The target is a predicted kinase from Actinomycetes.

Target sequence: MPALVITRGLPGSGKTTYAKRWVAEDPERRFRVNRDDLRAMGHGGRAGVRWQEDAVTTAQKAQVLALLRAGLSVIADDTNLPDASVEQWRQLAEQAGAHLVAVDLREVPVETCIARDAARGAGGGRLVGGDVIRRIADEGRCRVLDAA

Starting binder: MEEEDEDGDEEEEEERDKQQRLFIRIMMKAFEKFQRRVPNMDPEVRPRVYRDYLEALMEVFEKFRRDQ

This is the structural model for those sequences.
């Protein structure tokens, strides 16, 4: 039975390091899918407008479904912070005859995520930025009634 | 009876067309990435995995064609 693994955590929480290591433990049967990579395949790599993001989401789910049905295990290397995202992955795993595993990196402190992100950017990798990471973290803590 | 909101409808159809083309472009490049992994797979599972992946992709493309 193939596994659908999802990472949950802020940018800079170590999701990609975990995902790449997980694939490397069985590279013949494990595949990583990441939204930034799909954006790069399509429209140049930055977060796009709504219709572009919708196309990326549809492509992500289609690719994951196809890989799982082929009997490969897949890690969806994304933030996956909303519970609705986890539920959508659960439904996809069920549709594909796979079992869902969540790797929870949400306990990594925001300041650690910001520092790791900055170090990655200084090393030539992707830089999300501390302001963006804080906004994502604040949105995850806030409910619908937060007017700010 | 025919209200002139055609600019709005045309923009939505163009956006849907752009979205479909972007999806297809992504899936084609993802398929190329998958194909580069095939030679490194176990030879006994390679043909079935390749066939099952293609079959799943065809189902996805057919769904998009129906849903347009």
């Amino acid at each position: 039975m193939p596994a659908l693994v999802i990472t949950r955590g802020l940018p800079g929480s170590g999701k990609t390091t975990y995902a790449k290591r997980w694939v490397a433990e069985d590279p013949e049967r494990r595949f990583r899918v990441n939204r930034d990579d799909l954006r790069a395949m399509g429209h140049g790599g930055r977060a796009g407008v709504r219709w572009q993001e919708d196309a990326v989401t549809t492509a992500q789910k289609a690719q994951v479904l196809a890989l799982l049905r082929a009997g490969l295990s897949v890690i969806a290397d994304d933030t996956n912070l909303p519970d609705a995202s986890v539920e959508q992955w659960r439904q996809l795993a069920e549709q594909a005859g796979a079992h869902l595993v969540a790797v929870d990196l949400r306990e990594v402190p925001v300041e650690t995520c910001i520092a790791r992100d900055a170090a990655r950017g200084a090393g030539g990798g992707r830089l999300v930025g501390g302001d963006v990471i804080r906004r994502i973290a604040d949105e995850g803590r806030c409910r619908v009634l937060d007017a700010a | 009876m025919e209200e002139e909101d055609e600019d709005g409808d045309e923009e939505e159809e163009e956006e849907r067309d752009k979205q479909q083309r972007l999806f297809i472009r992504i899936m084609m490049k993802a398929f190329e990435k998958f194909q580069r992994r095939v030679p490194n797979m176990d030879p006994e599972v390679r043909p079935r995995v390749y066939r099952d992946y293609l079959e799943a992709l065809m189902e996805v493309f057919e769904k998009f064609r129906r849903d347009q």

All structures here were predicted, and every effect described rests on a computed score for the modelled interface, not on a measurement.

The first variant put tyrosine in place of Val60, which sat on the binder's second helix and touched the target's Ala62. It ranked better than the starting design and became the current lead. The ring kept that contact and also reached the target's Thr58, Lys61 and Leu65, probably covering a stretch of helix that valine was too short to span.

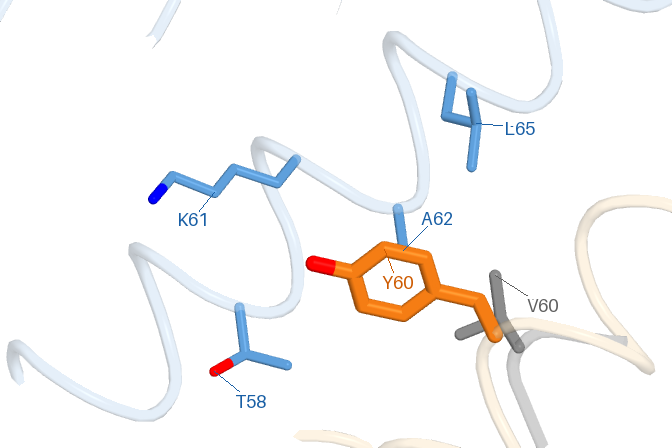
Tyrosine in place of Val60 near the target's Thr58, Lys61, Ala62 and Leu65, with the old side chain gray, the new one orange and target residues blue. Here and below, any dashes link polar atoms that lie close in one sampled model; the text follows the consensus of the predictions, so the two can differ.

Alanine in place of Leu57 shortened a second-helix side chain that lay against the target's Ala62 and Ala66. The modelled interface deteriorated, and the change was dropped. Alanine made no steady contact, and the binder's Tyr53 lost a hydrogen bond to the target's Gln63. Leucine had apparently supplied useful packing in this version of the binder.

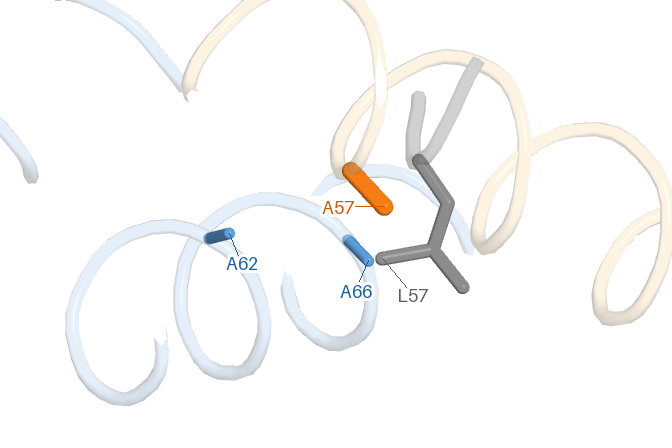
Alanine in place of Leu57, beside the target's Ala62 and Ala66.

Leucine in place of Phe34, on the first helix, came together with glutamate in place of Asp52, on the second. The phenylalanine had touched the target's Phe31 and Leu67, and the aspartate its Ala70. This variant was superior by the score and took over as the current lead. Leu34 kept the same hydrophobic partners, while the longer Glu52 added the target's Ala66 and Arg69. The binder's Asp42 also gained a backbone hydrogen bond to the target's Glu28. Extra reach or an easier fit may have helped, but neither change was tested alone.

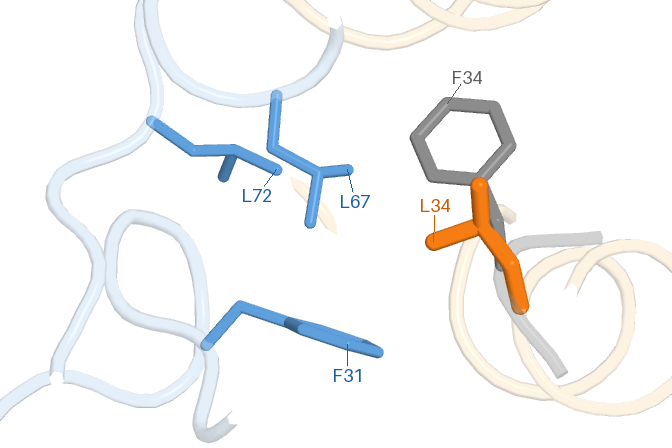
Leucine in place of Phe34, with the target's Phe31, Leu67 and Leu72.

The next variant had lysine in place of Leu22 and phenylalanine in place of Ile26, both on the first helix. Leu22 had nestled among the target's Gly42, His43, Trp51, Gln52 and Ala55, and Ile26 among its Leu38, Gly42, Val56 and Ala59. The pair ranked far worse and was discarded. The binder shifted on the target, with Lys22 retaining only Trp51 and Phe26 spreading onto Met41 and Ala55. A charge and a bulky ring may both have been awkward in this largely nonpolar patch.

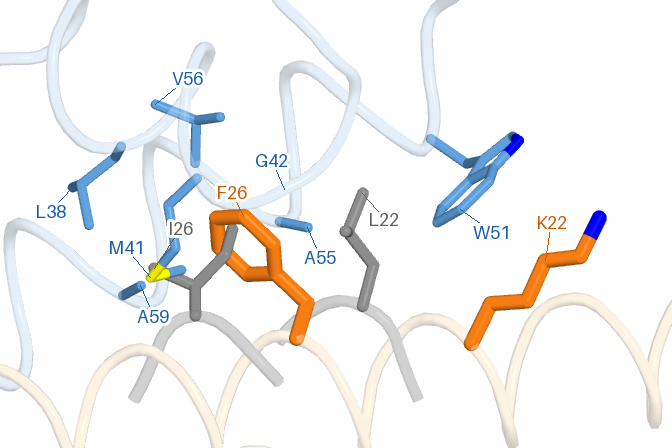
Lysine in place of Leu22 and phenylalanine in place of Ile26, with the target's Leu38, Met41, Gly42, Trp51, Ala55, Val56 and Ala59.

Tyrosine in place of Phe64 added a hydroxyl to a ring near the binder's C-terminus that rested on the target's Thr58. The ranking was about the same, so the current lead stood. Tyr64 formed a hydrogen bond with Thr58, while the binder's Glu59 lost one to the target's Gln95, which may have evened things out.

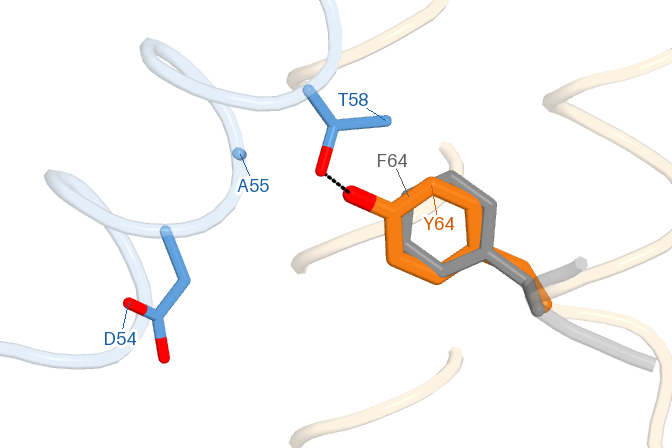
Tyrosine in place of Phe64, near the target's Asp54, Ala55 and Thr58.

Phenylalanine in place of Ile26 was then tried alone, at the site bounded by the target's Leu38, Gly42, Val56 and Ala59. It was computed to be strongly unfavorable and was not kept. The ring held those contacts and added Ala55, but the binder's Leu22 lost the target's Gly42, and its Arg37 lost a hydrogen bond to the backbone of the target's Arg30. The ring probably took up too much room for its neighbors to seat properly. This change alone could have accounted for the earlier pair's decline.

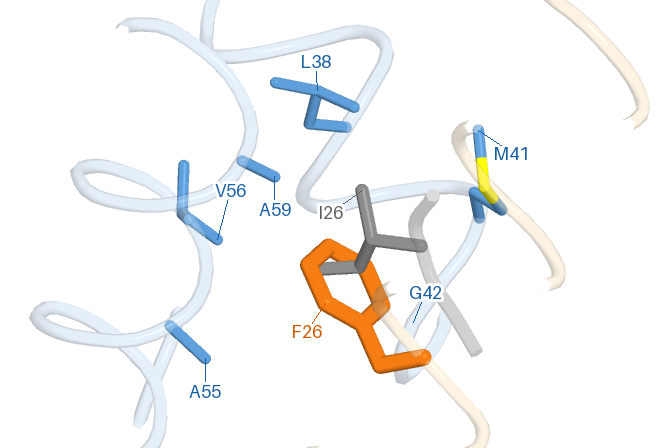
Phenylalanine in place of Ile26, among the target's Leu38, Met41, Gly42, Ala55, Val56 and Ala59.

Another variant carried alanine in place of Leu22 and leucine in place of Tyr60. The old leucine had filled the space by the target's Gly42, His43, Trp51, Gln52 and Ala55, and the tyrosine had covered its Thr58, Lys61, Ala62 and Leu65. The result was inferior by the score, and both originals stayed. Ala22 only grazed Trp51 and Ala55, and Leu60 no longer reached Lys61 or Leu65. Lost packing was the likely cost, though it could not be divided between the sites.

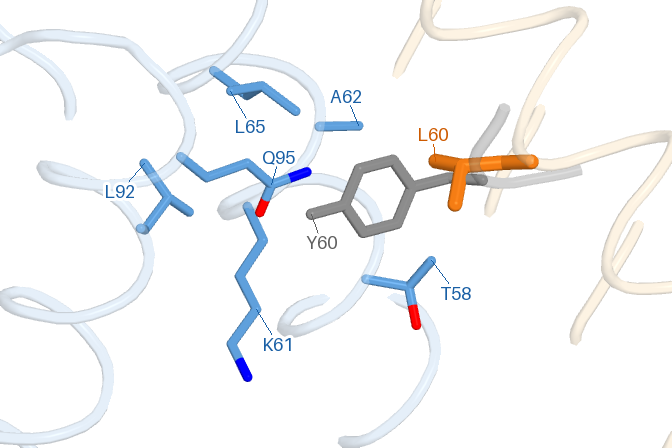
Leucine in place of Tyr60, with the target's Thr58, Lys61, Ala62, Leu65, Leu92 and Gln95.

Isoleucine in place of Val49 enlarged a second-helix residue that just brushed the target's Ala70 and Leu72. The effect was computed to be neutral, and valine remained. Ile49 settled against Ala70, but one extra carbon at this margin seemed to add little.

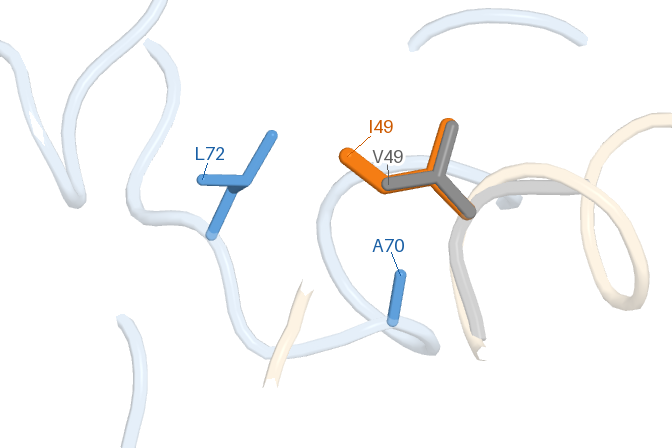
Isoleucine in place of Val49, near the target's Ala70 and Leu72.

Arginine in place of Glu15 was combined with lysine in place of Leu22. Both old residues had touched the target's Trp51, and the leucine also its Gly42, His43, Gln52 and Ala55. The modelled interface deteriorated sharply, leaving the current lead as it was. Neither new side chain held a steady contact, and the binder's Arg25 came away from the target's Gly42. Lysine may have favored water over the space leucine had filled, although the arginine could have shared the blame.

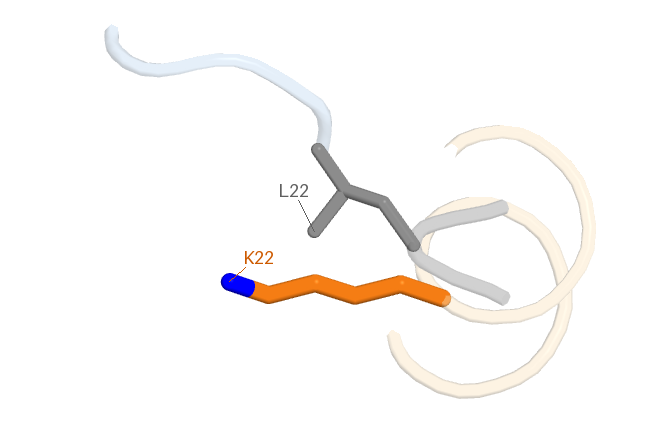
Lysine in place of Leu22, with the old binder laid onto the new pose and no target residue close enough to be drawn.

Leucine in place of the binder's Met41 altered the loop between its helices, where methionine had met the target's Phe31 and Leu72. The variant ranked about level and was not adopted. Leu41 kept Leu72 and traded Phe31 for the target's Glu28, suggesting that either hydrophobic side chain could serve.

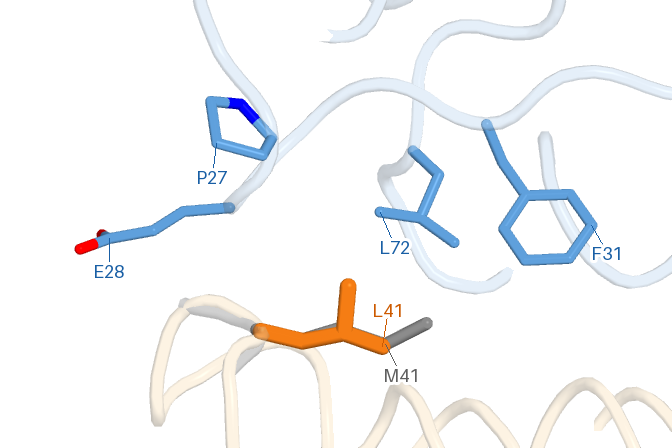
Leucine in place of the binder's Met41, with the target's Pro27, Glu28, Phe31 and Leu72.

Alanine in place of Leu57 and tyrosine in place of Phe64 were then tried together. In the current lead, Leu57 had no steady target contact, and Phe64 leaned on the target's Thr58. The score was essentially unchanged, and neither was carried forward. Ala57 stayed clear of the target, and Tyr64 touched Thr58 without a hydrogen bond. Shortening Leu57 had been costly when it touched the target, so its importance probably depended on the surrounding design.

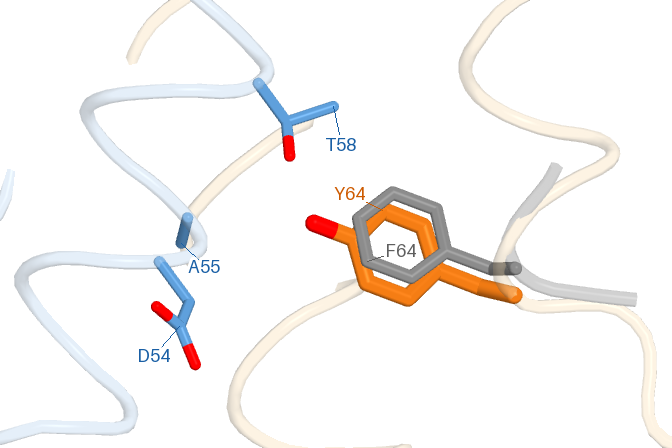
Tyrosine in place of Phe64, beside the target's Asp54, Ala55 and Thr58.

Methionine in place of Phe23 was paired with threonine in place of Ile26. These first-helix residues had lain side by side, Phe23 on the target's Thr58, Ala59 and Ala62, and Ile26 on its Leu38, Gly42, Val56 and Ala59. The variant was far inferior by the score and was set aside. The binder could not be placed with confidence, so no new contacts could be read. Trading a rigid ring for a flexible chain, and isoleucine for a smaller polar residue, plausibly eroded the hydrophobic center of the interface.

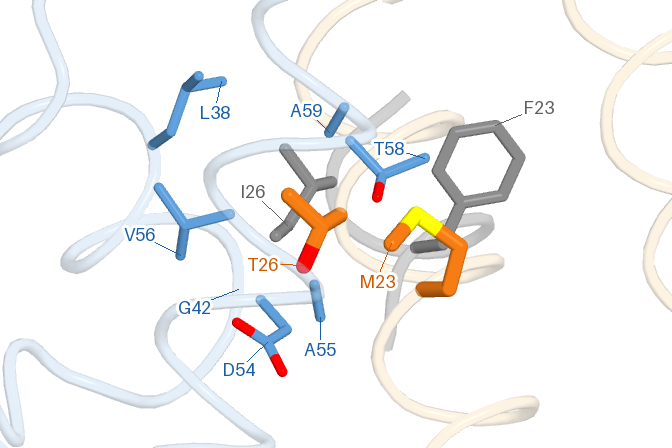
Methionine in place of Phe23 and threonine in place of Ile26, with the target's Leu38, Gly42, Asp54, Ala55, Val56, Thr58 and Ala59.

Glutamine in place of Arg37 removed a first-helix charge that had lain against the target's Phe31 and hydrogen bonded to the backbone of its Arg30. The modelled interface was about as good as before, and arginine stayed. Gln37 kept Phe31 but lost the hydrogen bond, which therefore seemed dispensable.

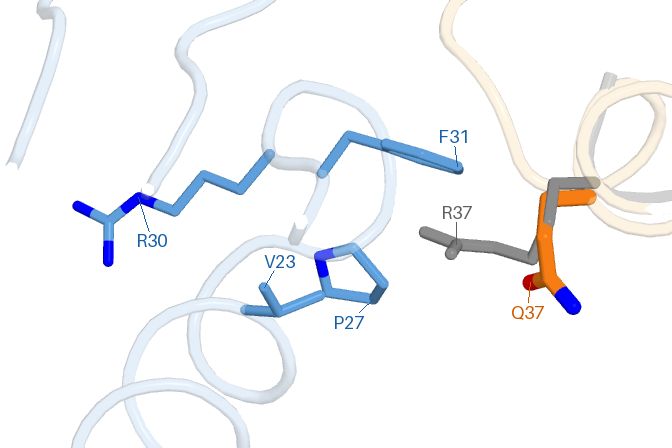
Glutamine in place of Arg37, with the target's Val23, Pro27, Arg30 and Phe31.

Arginine in place of Lys29 preserved the charge of a first-helix residue touching the target's Met41. It made no appreciable difference to the ranking and was not retained. The arginine added a hydrogen bond to that methionine's backbone, perhaps worth little where water could compete for it.

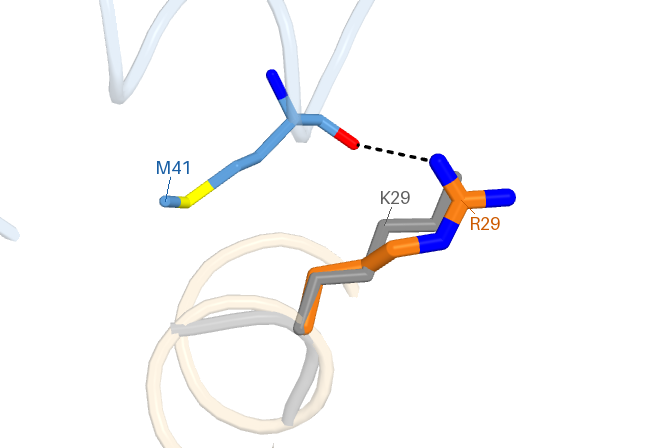
Arginine in place of Lys29, next to the target's Met41.

Alanine in place of Lys18 trimmed a first-helix side chain resting on the target's Trp51. This too was computed to be neutral, and the current lead held. Ala18 still touched the tryptophan, so lysine's length and charge were apparently unnecessary.

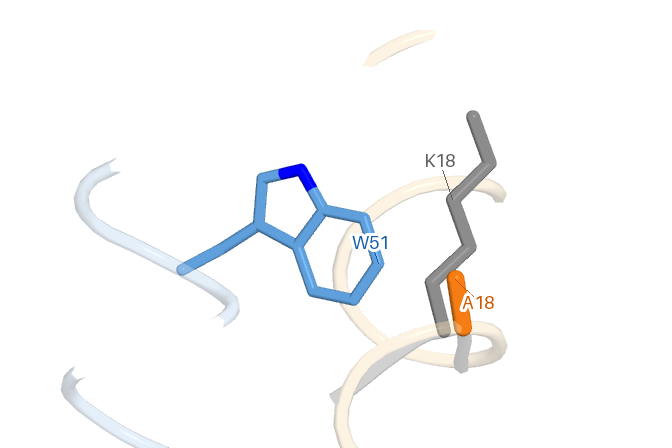
Alanine in place of Lys18, next to the target's Trp51.

Leucine in place of Arg25 came with asparagine in place of Arg48. On the first helix, Arg25 had touched the target's Gly42 and hydrogen bonded to its backbone, while on the second, Arg48 had touched the target's Ala70. The variant ranked about the same, and both arginines remained. Leu25 only skimmed the target's Met41 and Gly42, whereas Asn48 gained a hydrogen bond to the backbone of Ala70. The changes may have offset each other, or both may have mattered little.

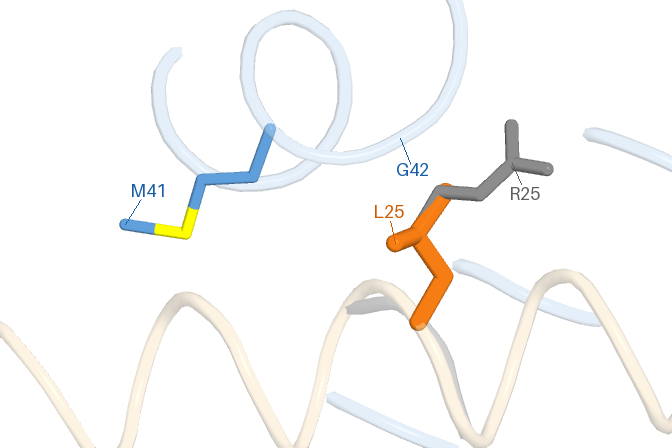
Leucine in place of Arg25, near the target's Met41 and Gly42.

The best design overall carried leucine in place of Phe34, glutamate in place of Asp52 and tyrosine in place of Val60. It ranked far better than the start, and its interface was predicted with confidence.

Final binder: MEEEDEDGDEEEEEERDKQQRLFIRIMMKAFEKLQRRVPNMDPEVRPRVYREYLEALMEYFEKFRRDQ

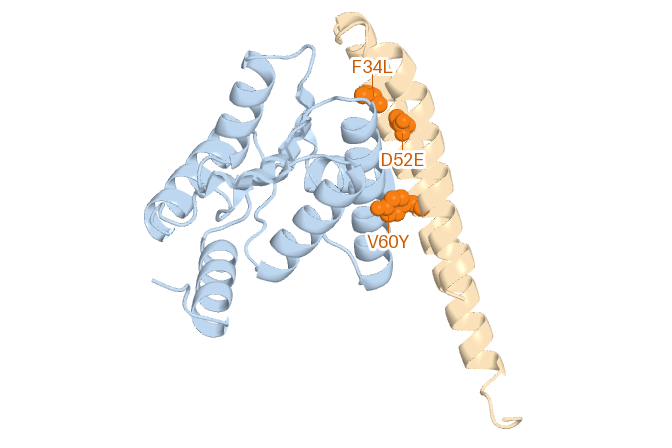
The whole final complex, with the target pale blue, the binder pale orange and the side chains that differ from the start as orange spheres.

The predictions favored a binder that laid closely fitted hydrophobic side chains over the target's small Gly42, Ala55, Ala59 and Ala62. On the first helix, Leu22, Phe23 and Ile26 carried this contact. Position 26 was best served by isoleucine, with phenylalanine enough to cause a large decline. The support for leucine at 22 and an aromatic ring at 23 came only from paired changes. On the second helix, the predictions favored tyrosine at 60, long enough to extend from the target's Thr58 to its Leu65. Leu34, against the target's Phe31 and Leu67, and Glu52, reaching its Ala66 and Arg69, were favored as a pair.

Binder positions 18, 29, 37, 41, 49 and 64 tolerated the alternatives tried, as did 25 and 48 together, and added hydrogen bonds at these edges brought no computed gain. The changes to avoid, by these predictions, were extra bulk at 26, shortening Leu57 where it touched the target, and combinations that put smaller, charged or polar side chains into the hydrophobic center.